User: The target is a TPR repeat-containing protein from Cyanophyceae.

Target sequence: MKYQTISEMENLIAAFNNCTLPRCKWHHVAHLTVALWYLSQYKEQEAISRLRQGIQQYNAAMGIKTTKDGGYHETMTLFWIQIVHHYLLAAVARNSLLEFANGLIQTYGDKNLPLKYYSRDLLMSWEARSNWIEPDLKPLDI

Starting nanobody, numbered sequentially along the chain: QVQLVESGGGLVQAEGSLRLSCLVSGDSFDYNSMGWYRQAPGKQREFVARILLFGLTDYADSVRGRFTISKDNSKKTLYLQMGSLQPEDTAVYYCRLGSNQDYWGQGTQVTVSS

This is the structural model for those sequences.
Amino acid sequence: MKYQTISEMENLIAAFNNCTLPRCKWHHVAHLTVALWYLSQYKEQEAISRLRQGIQQYNAAMGIKTTKDGGYHETMTLFWIQIVHHYLLAAVARNSLLEFANGLIQTYGDKNLPLKYYSRDLLMSWEARSNWIEPDLKPLDI
Amino acid sequence: QVQLVESGGGLVQAEGSLRLSCLVSGDSFDYNSMGWYRQAPGKQREFVARILLFGLTDYADSVRGRFTISKDNSKKTLYLQMGSLQPEDTAVYYCRLGSNQDYWGQGTQVTVSS
Repeated sequence: MKYQTISEMENLIAAFNNCTLPRCKWHHVAHLTVALWYLSQYKEQEAISRLRQGIQQYNAAMGIKTTKDGGYHETMTLFWIQIVHHYLLAAVARNSLLEFANGLIQTYGDKNLPLKYYSRDLLMSWEARSNWIEPDLKPLDI
Repeated sequence: QVQLVESGGGLVQAEGSLRLSCLVSGDSFDYNSMGWYRQAPGKQREFVARILLFGLTDYADSVRGRFTISKDNSKKTLYLQMGSLQPEDTAVYYCRLGSNQDYWGQGTQVTVSS
């Protein structure tokens, strides 16, 4: 998937922020896009706080309950934030936001990346869903 | 207390150039996204250009290639270099600084005559 215009990105971000983004459009690429946007707007800790709150507000508005099998996932949320933040550290001055976002999507479009670092059983645990848990298979050394 | 003061507007002939400045007071300059927006009479305020953390930039399609956003951290000043100006660029131009809350300047008028 590739954004053709910055307006496409801005519309998706606005719909997420207003909790009007249809649930079927809240896919992995949308998660990366929103994370990139917040991490490019705010210092890391502020961006994390806003993303955590925003995802929980969006889930509440869409009726997505947090259970062992679905809903908000703290370990996965923070994992992807670290990936996107690391990707931003490679930004060169004067990169366009649109081209940078499309590069992120192309590089990290596989939503299964966390399974290189976490066993499936650990990711499915309530502990990982509720809190940050360190990877059990391979350290995240980024 | 953050304050934004725009300057550099004025009357210019079509195909001319202007450089807008936005002086930021306060401690937030280095750690915030910043941008320029404009509002023509009878229209909604529209995005022109932004510079984000990590140096990412973005421009509205209508100004891409003609305008350049930049900042000078030592002077706490955001710039918009406007070239190849057209009458359609006539508007009040506003500086924006994003943080926990958005800050806006009072605006500077740009008028492009044909």

Expert: Every structure and binding effect here is a prediction, with no binder made or tested.

User: What does S28A do to the nanobody in the first round?

Expert: It leaves predicted binding about the same. Neither serine nor alanine makes a steady target contact from this CDR1 position, so the hydroxyl seems dispensable. Elsewhere, binder R50 loses touch with target W37, at no evident cost. The starting design remains the template, the best so far and the basis for the next change.

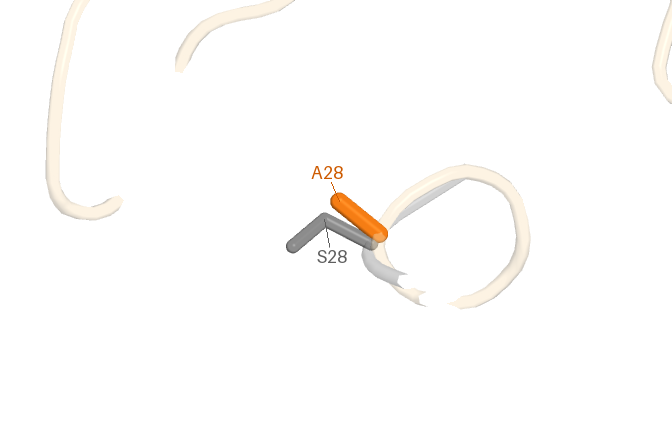
S28A, with no target residue near enough to draw; close-ups show old side chains in gray, new ones in orange and target residues in blue. Throughout, dashed lines are the polar contacts of just the one model drawn; some don't hold up in repeat predictions, and the text doesn't count them.

User: What about L52G, in CDR2?

Expert: That is predicted to impair binding severely. The leucine rests against target S40 and L97, and with glycine the nanobody has no reliable placement. Removing the side chain probably leaves a gap and loosens the loop.

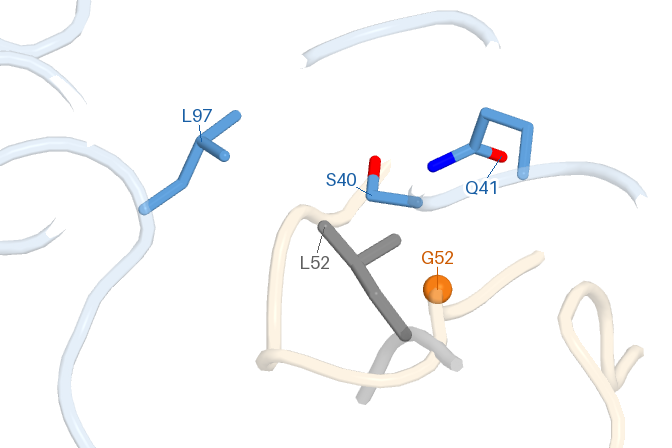
L52G beside target S40, Q41 and L97.

User: And R50Q together with L53I?

Expert: The pair gives a poorer predicted binder. In CDR2, binder R50 forms a salt bridge with target E10 and lies against W37; glutamine instead hydrogen-bonds to target Q41. Binder L53 has a backbone hydrogen bond with target S40 and nestles against S40, Q41 and Y42, whereas isoleucine touches L88. CDR1 contacts shift too, with N32 meeting target Y42 and K43 while Y31 leaves K43. Losing the charge pair or the leucine's fit could explain the result, but this round cannot separate them.

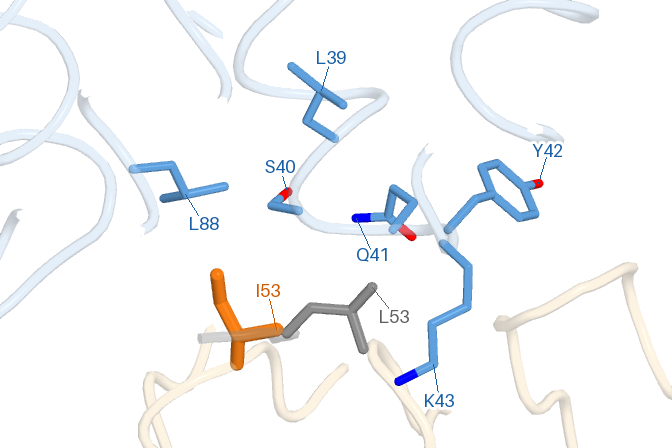
L53I among target L39, S40, Q41, Y42, K43 and L88.

User: How does G55I with T57R fare?

Expert: This variant is a far poorer predicted binder and has no dependable pose. In the template, CDR2 makes backbone-to-backbone hydrogen bonds with a target loop: G55 with R94, and T57 with N95 and L97. Isoleucine may not accept the backbone shape that glycine allows, or arginine may crowd the pairing. Either change could be responsible.

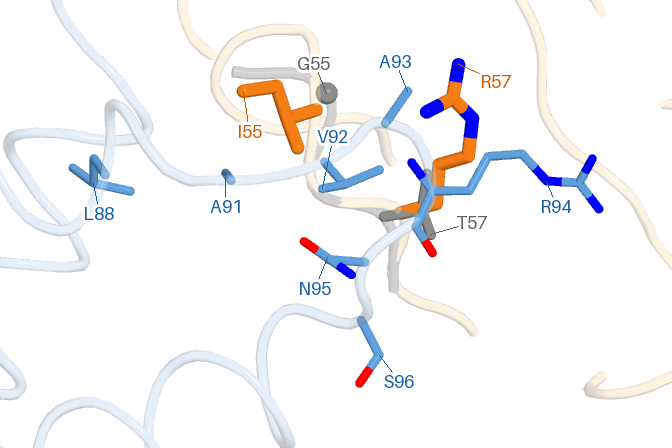
G55I and T57R laid onto the template's pose, near target L88 and the stretch from A91 to S96.

User: What happens with F54I?

Expert: Predicted binding is badly impaired. F54 in CDR2 leans on L88 in a target helix, and the isoleucine variant cannot be placed with confidence. Both side chains are hydrophobic, so the ring's size or flat shape probably matters.

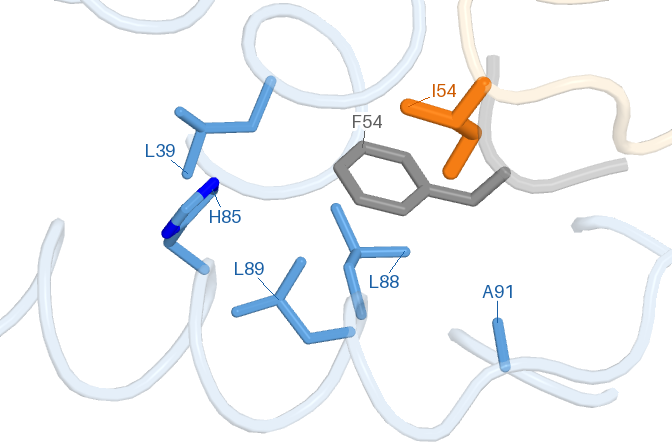
F54I near target L39, H85, L88, L89 and A91.

User: What do T57S and N100P do together?

Expert: They are predicted to improve binding, and both enter the template. S57 keeps the backbone hydrogen bond with target L97, though not the one with N95. In CDR3, N100 only grazes target E46 and R50, and proline has no steady contact, but neighboring S99 now meets target Y42. Proline might stiffen CDR3 in a useful shape, although neither change can be credited alone.

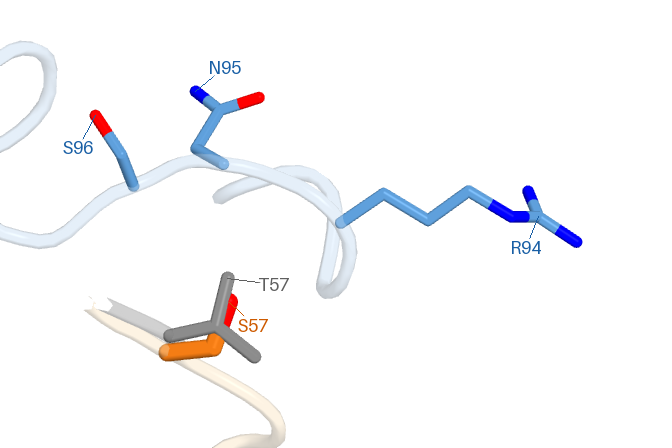
T57S beside target R94, N95 and S96.

User: What does D30S do in CDR1?

Expert: It makes a poorer predicted binder. In the template, D30 forms a salt bridge with target K43, while serine makes no lasting contact. The lysine seems to reward an opposite charge, so D30 stays.

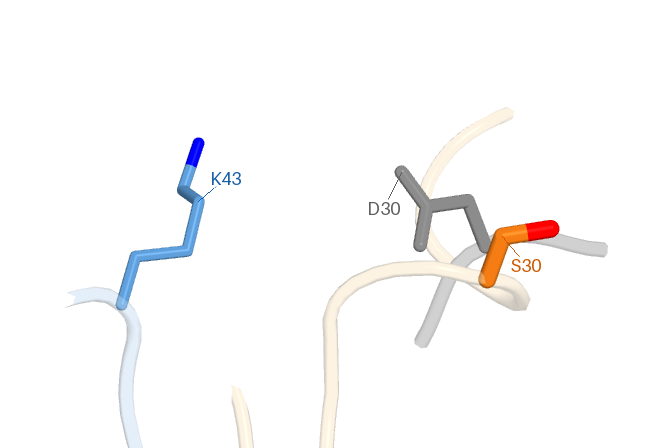
D30S with target K43.

User: And S33A, in the same loop?

Expert: Predicted binding is essentially unchanged. In this template serine only brushes target Q41, and alanine does likewise, so little is lost or gained. The template keeps its serine.

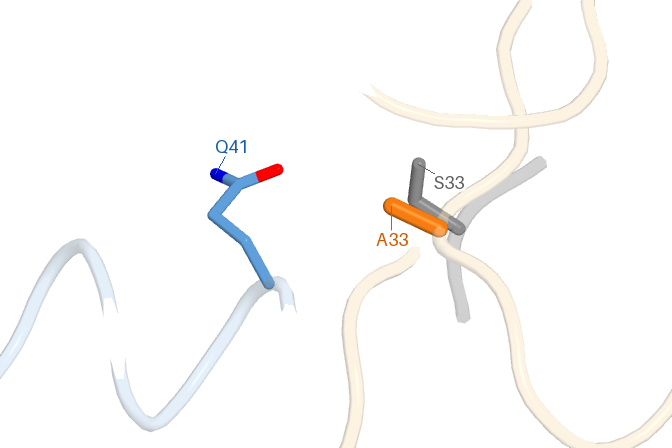
S33A with target Q41.

User: How about N32R next door?

Expert: N32R is predicted to impair binding. The asparagine sits against target Q41 and Y42, and arginine holds no steady contact. Its long side chain may not fit there, and its positive charge may be unwelcome near target K43.

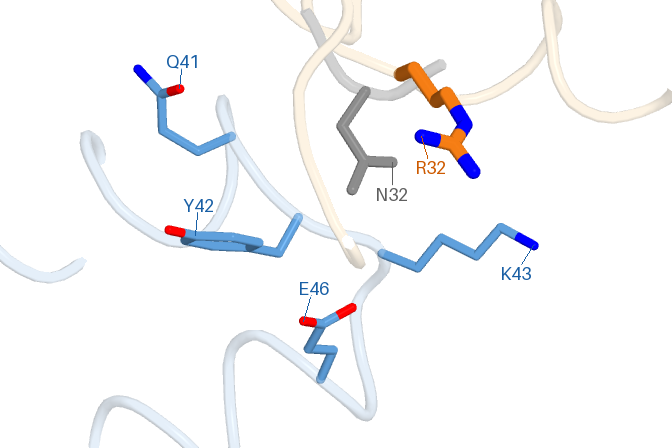
N32R near target Q41, Y42, K43 and E46.

User: What comes of G98V, in CDR3?

Expert: The result is a better predicted binder, which becomes the template. Glycine has no stable contact, whereas valine presses against target Y42, taking over from binder S99. Binder F54 also reaches target H85. A small hydrophobic side chain plausibly covers the tyrosine ring well, and valine may restrain the loop too.

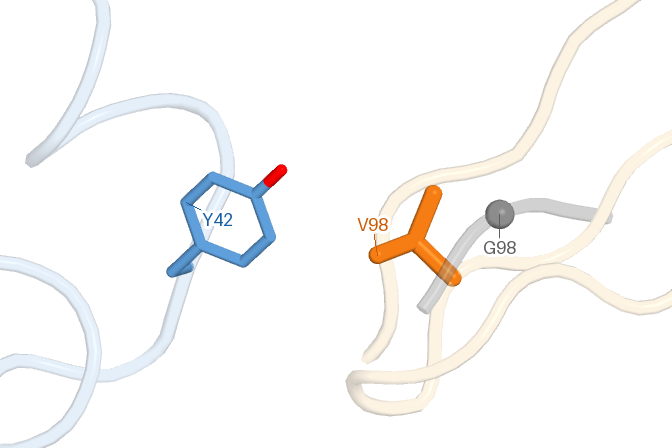
G98V with target Y42.

User: Back in CDR2, what does L56P do?

Expert: It is predicted to impair binding greatly, leaving no trustworthy pose. L56 lies against target N95 and F100, in the stretch of CDR2 that pairs with the target's backbone. Proline gives up leucine's reach, lacks a backbone NH and restricts the chain's shape, any of which could upset that fit.

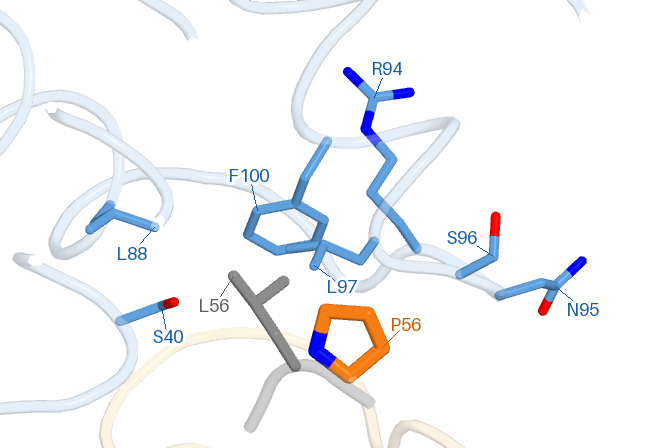
L56P near target S40, L88, R94 to L97, and F100.

User: And F54Q?

Expert: Glutamine makes a much poorer predicted binder. The phenylalanine touches target H85, L88 and L89, and glutamine retains only the leucines. Binder L53 also loses its contact with target Q41, and S57 its backbone hydrogen bond with target L97. A polar amide seems a weak substitute on this hydrophobic patch, and the ring may help seat the whole loop.

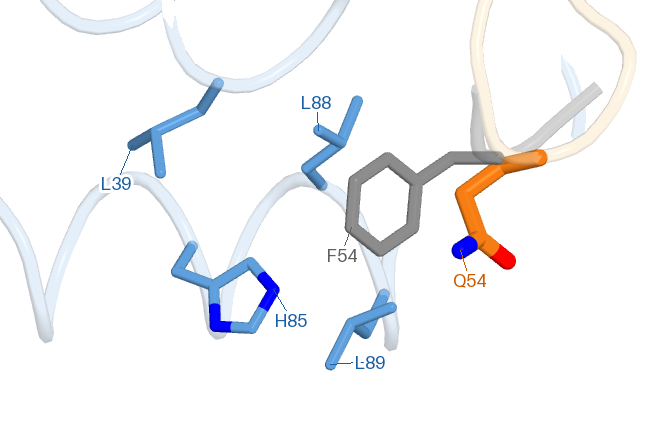
F54Q near target L39, H85, L88 and L89.

User: What is the effect of L52I?

Expert: Predicted binding is sharply impaired. Leucine fits against target S40 and L97, but its isomer yields no convincing placement. Isoleucine branches closer to the backbone, so together with the glycine result, this suggests the site needs leucine's shape as well as its bulk.

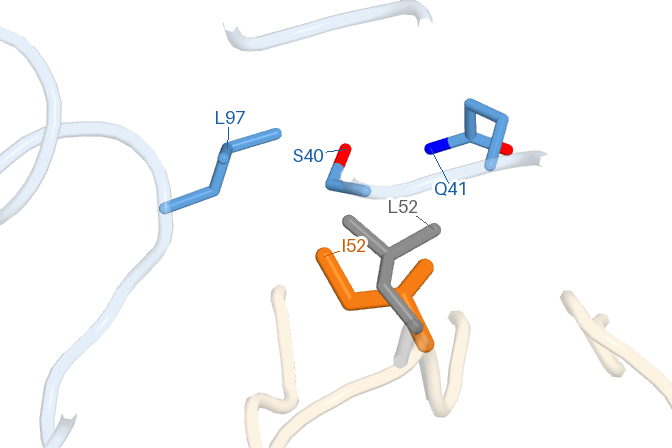
L52I beside target S40, Q41 and L97.

User: What about D58N with Y59G?

Expert: Together they make a far poorer predicted binder, with no settled pose. In CDR2, D58 touches target I6 and L97 and sits near the like-charged E10, while Y59 only skims I6. Asparagine would remove that repulsion, so the contacts do not readily explain the drop. Losing the tyrosine may destabilize the nanobody's own strand, but the two effects cannot be told apart.

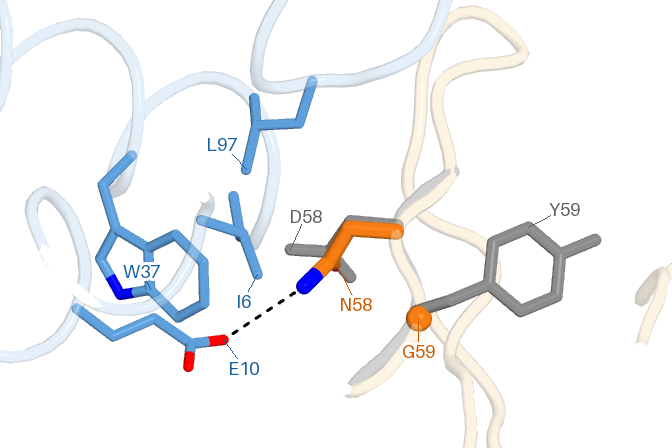
D58N and Y59G near target I6, E10, W37 and L97.

User: What does S33A do on the current template?

Expert: This time it is predicted to improve binding, and it is carried forward. Serine here hydrogen-bonds to the backbone of target Q41, and alanine replaces that bond with a close contact against Q41. The hydrogen bond may not repay the cost of taking a hydroxyl out of water. The template has gained only V98 since the earlier neutral result, so the benefit appears to depend on context.

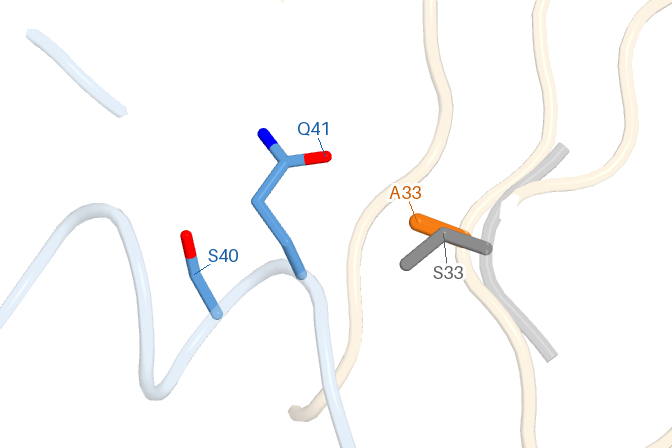
S33A beside target S40 and Q41.

User: And S28A combined with S57I?

Expert: Predicted binding stays about level, and the template stands. Position 28 again has no steady contact. In this template S57 makes backbone hydrogen bonds with target N95 and L97, and isoleucine keeps the one with N95. Working through the backbone may be why this position tolerates different side chains.

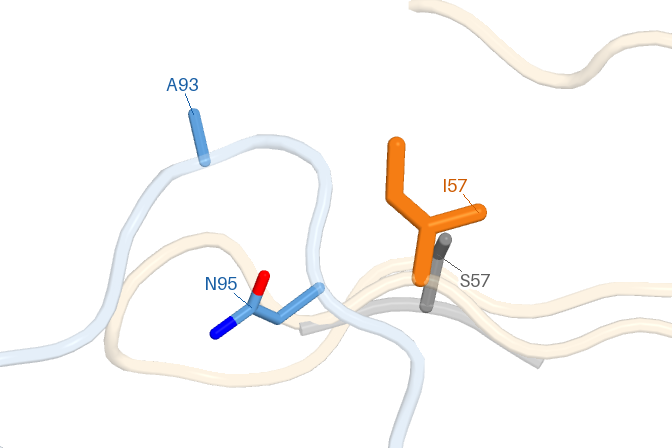
S57I beside target A93 and N95.

User: How does F54L fare?

Expert: It is a much poorer predicted binder. F54 now rests on target L88 and L89, and with leucine the complex has no reliable arrangement. Isoleucine, glutamine and leucine all fall short, which suggests that the patch needs a broad aromatic ring.

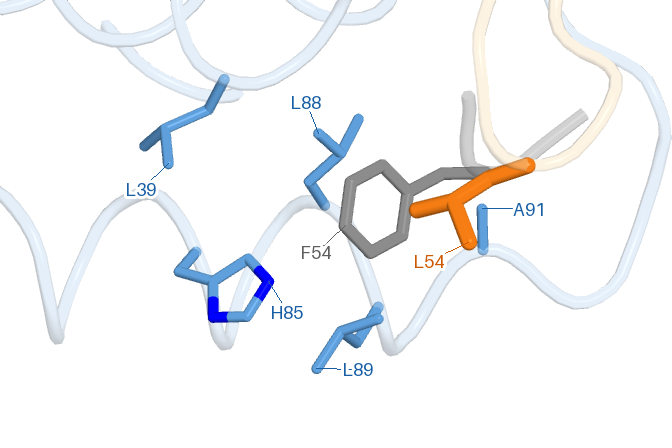
F54L near target L39, H85, L88, L89 and A91.

User: Which design comes out best, and what does this target want from a binder?

Expert: The best carries S33A, T57S, G98V and N100P. It is a far better predicted binder than the start, with a confidently modelled interface.

Its sequence is: QVQLVESGGGLVQAEGSLRLSCLVSGDSFDYNAMGWYRQAPGKQREFVARILLFGLSDYADSVRGRFTISKDNSKKTLYLQMGSLQPEDTAVYYCRLVSPQDYWGQGTQVTVSS

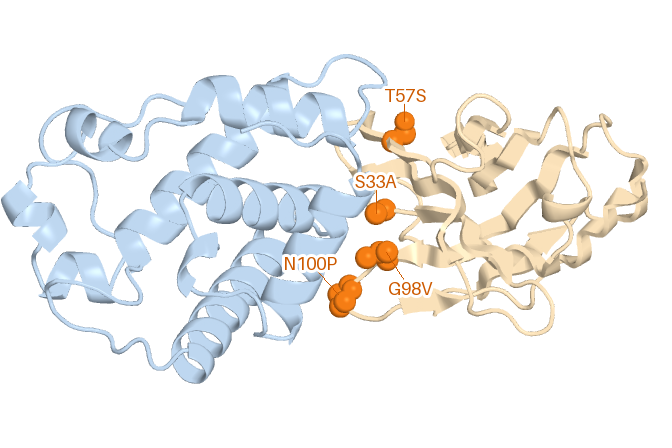
The whole final complex, with the target pale blue, the binder pale orange and the side chains that differ from the start as orange spheres.

The predictions favor an interface built around CDR2, with leucine at 52 against target S40 and L97, phenylalanine at 54 on L88 and L89, and leucine at 56 against N95 and F100. Binder S57 pairs with the backbone of target N95 and L97, and its side chain seems less critical. Binder R50 bridges to target E10, L53 sits against S40, Q41 and Y42, and D58 touches I6. Those three, like G55 and Y59, look worth keeping, though they are changed only in pairs.

Around that core, the predictions favor small nonpolar side chains: A33 against target Q41 and V98 against Y42. Binder P100 ends up touching target E46, with a backbone hydrogen bond to target R50, but its own contribution is not isolated. In CDR1, Y31 lies against target K43, and earlier templates favor a negative charge at 30 and asparagine over arginine at 32.

The predictions weigh most heavily against losing the ring at 54, shrinking or reshaping L52, and putting proline at 56. At 52 and 54, even a seemingly conservative hydrophobic swap is best avoided.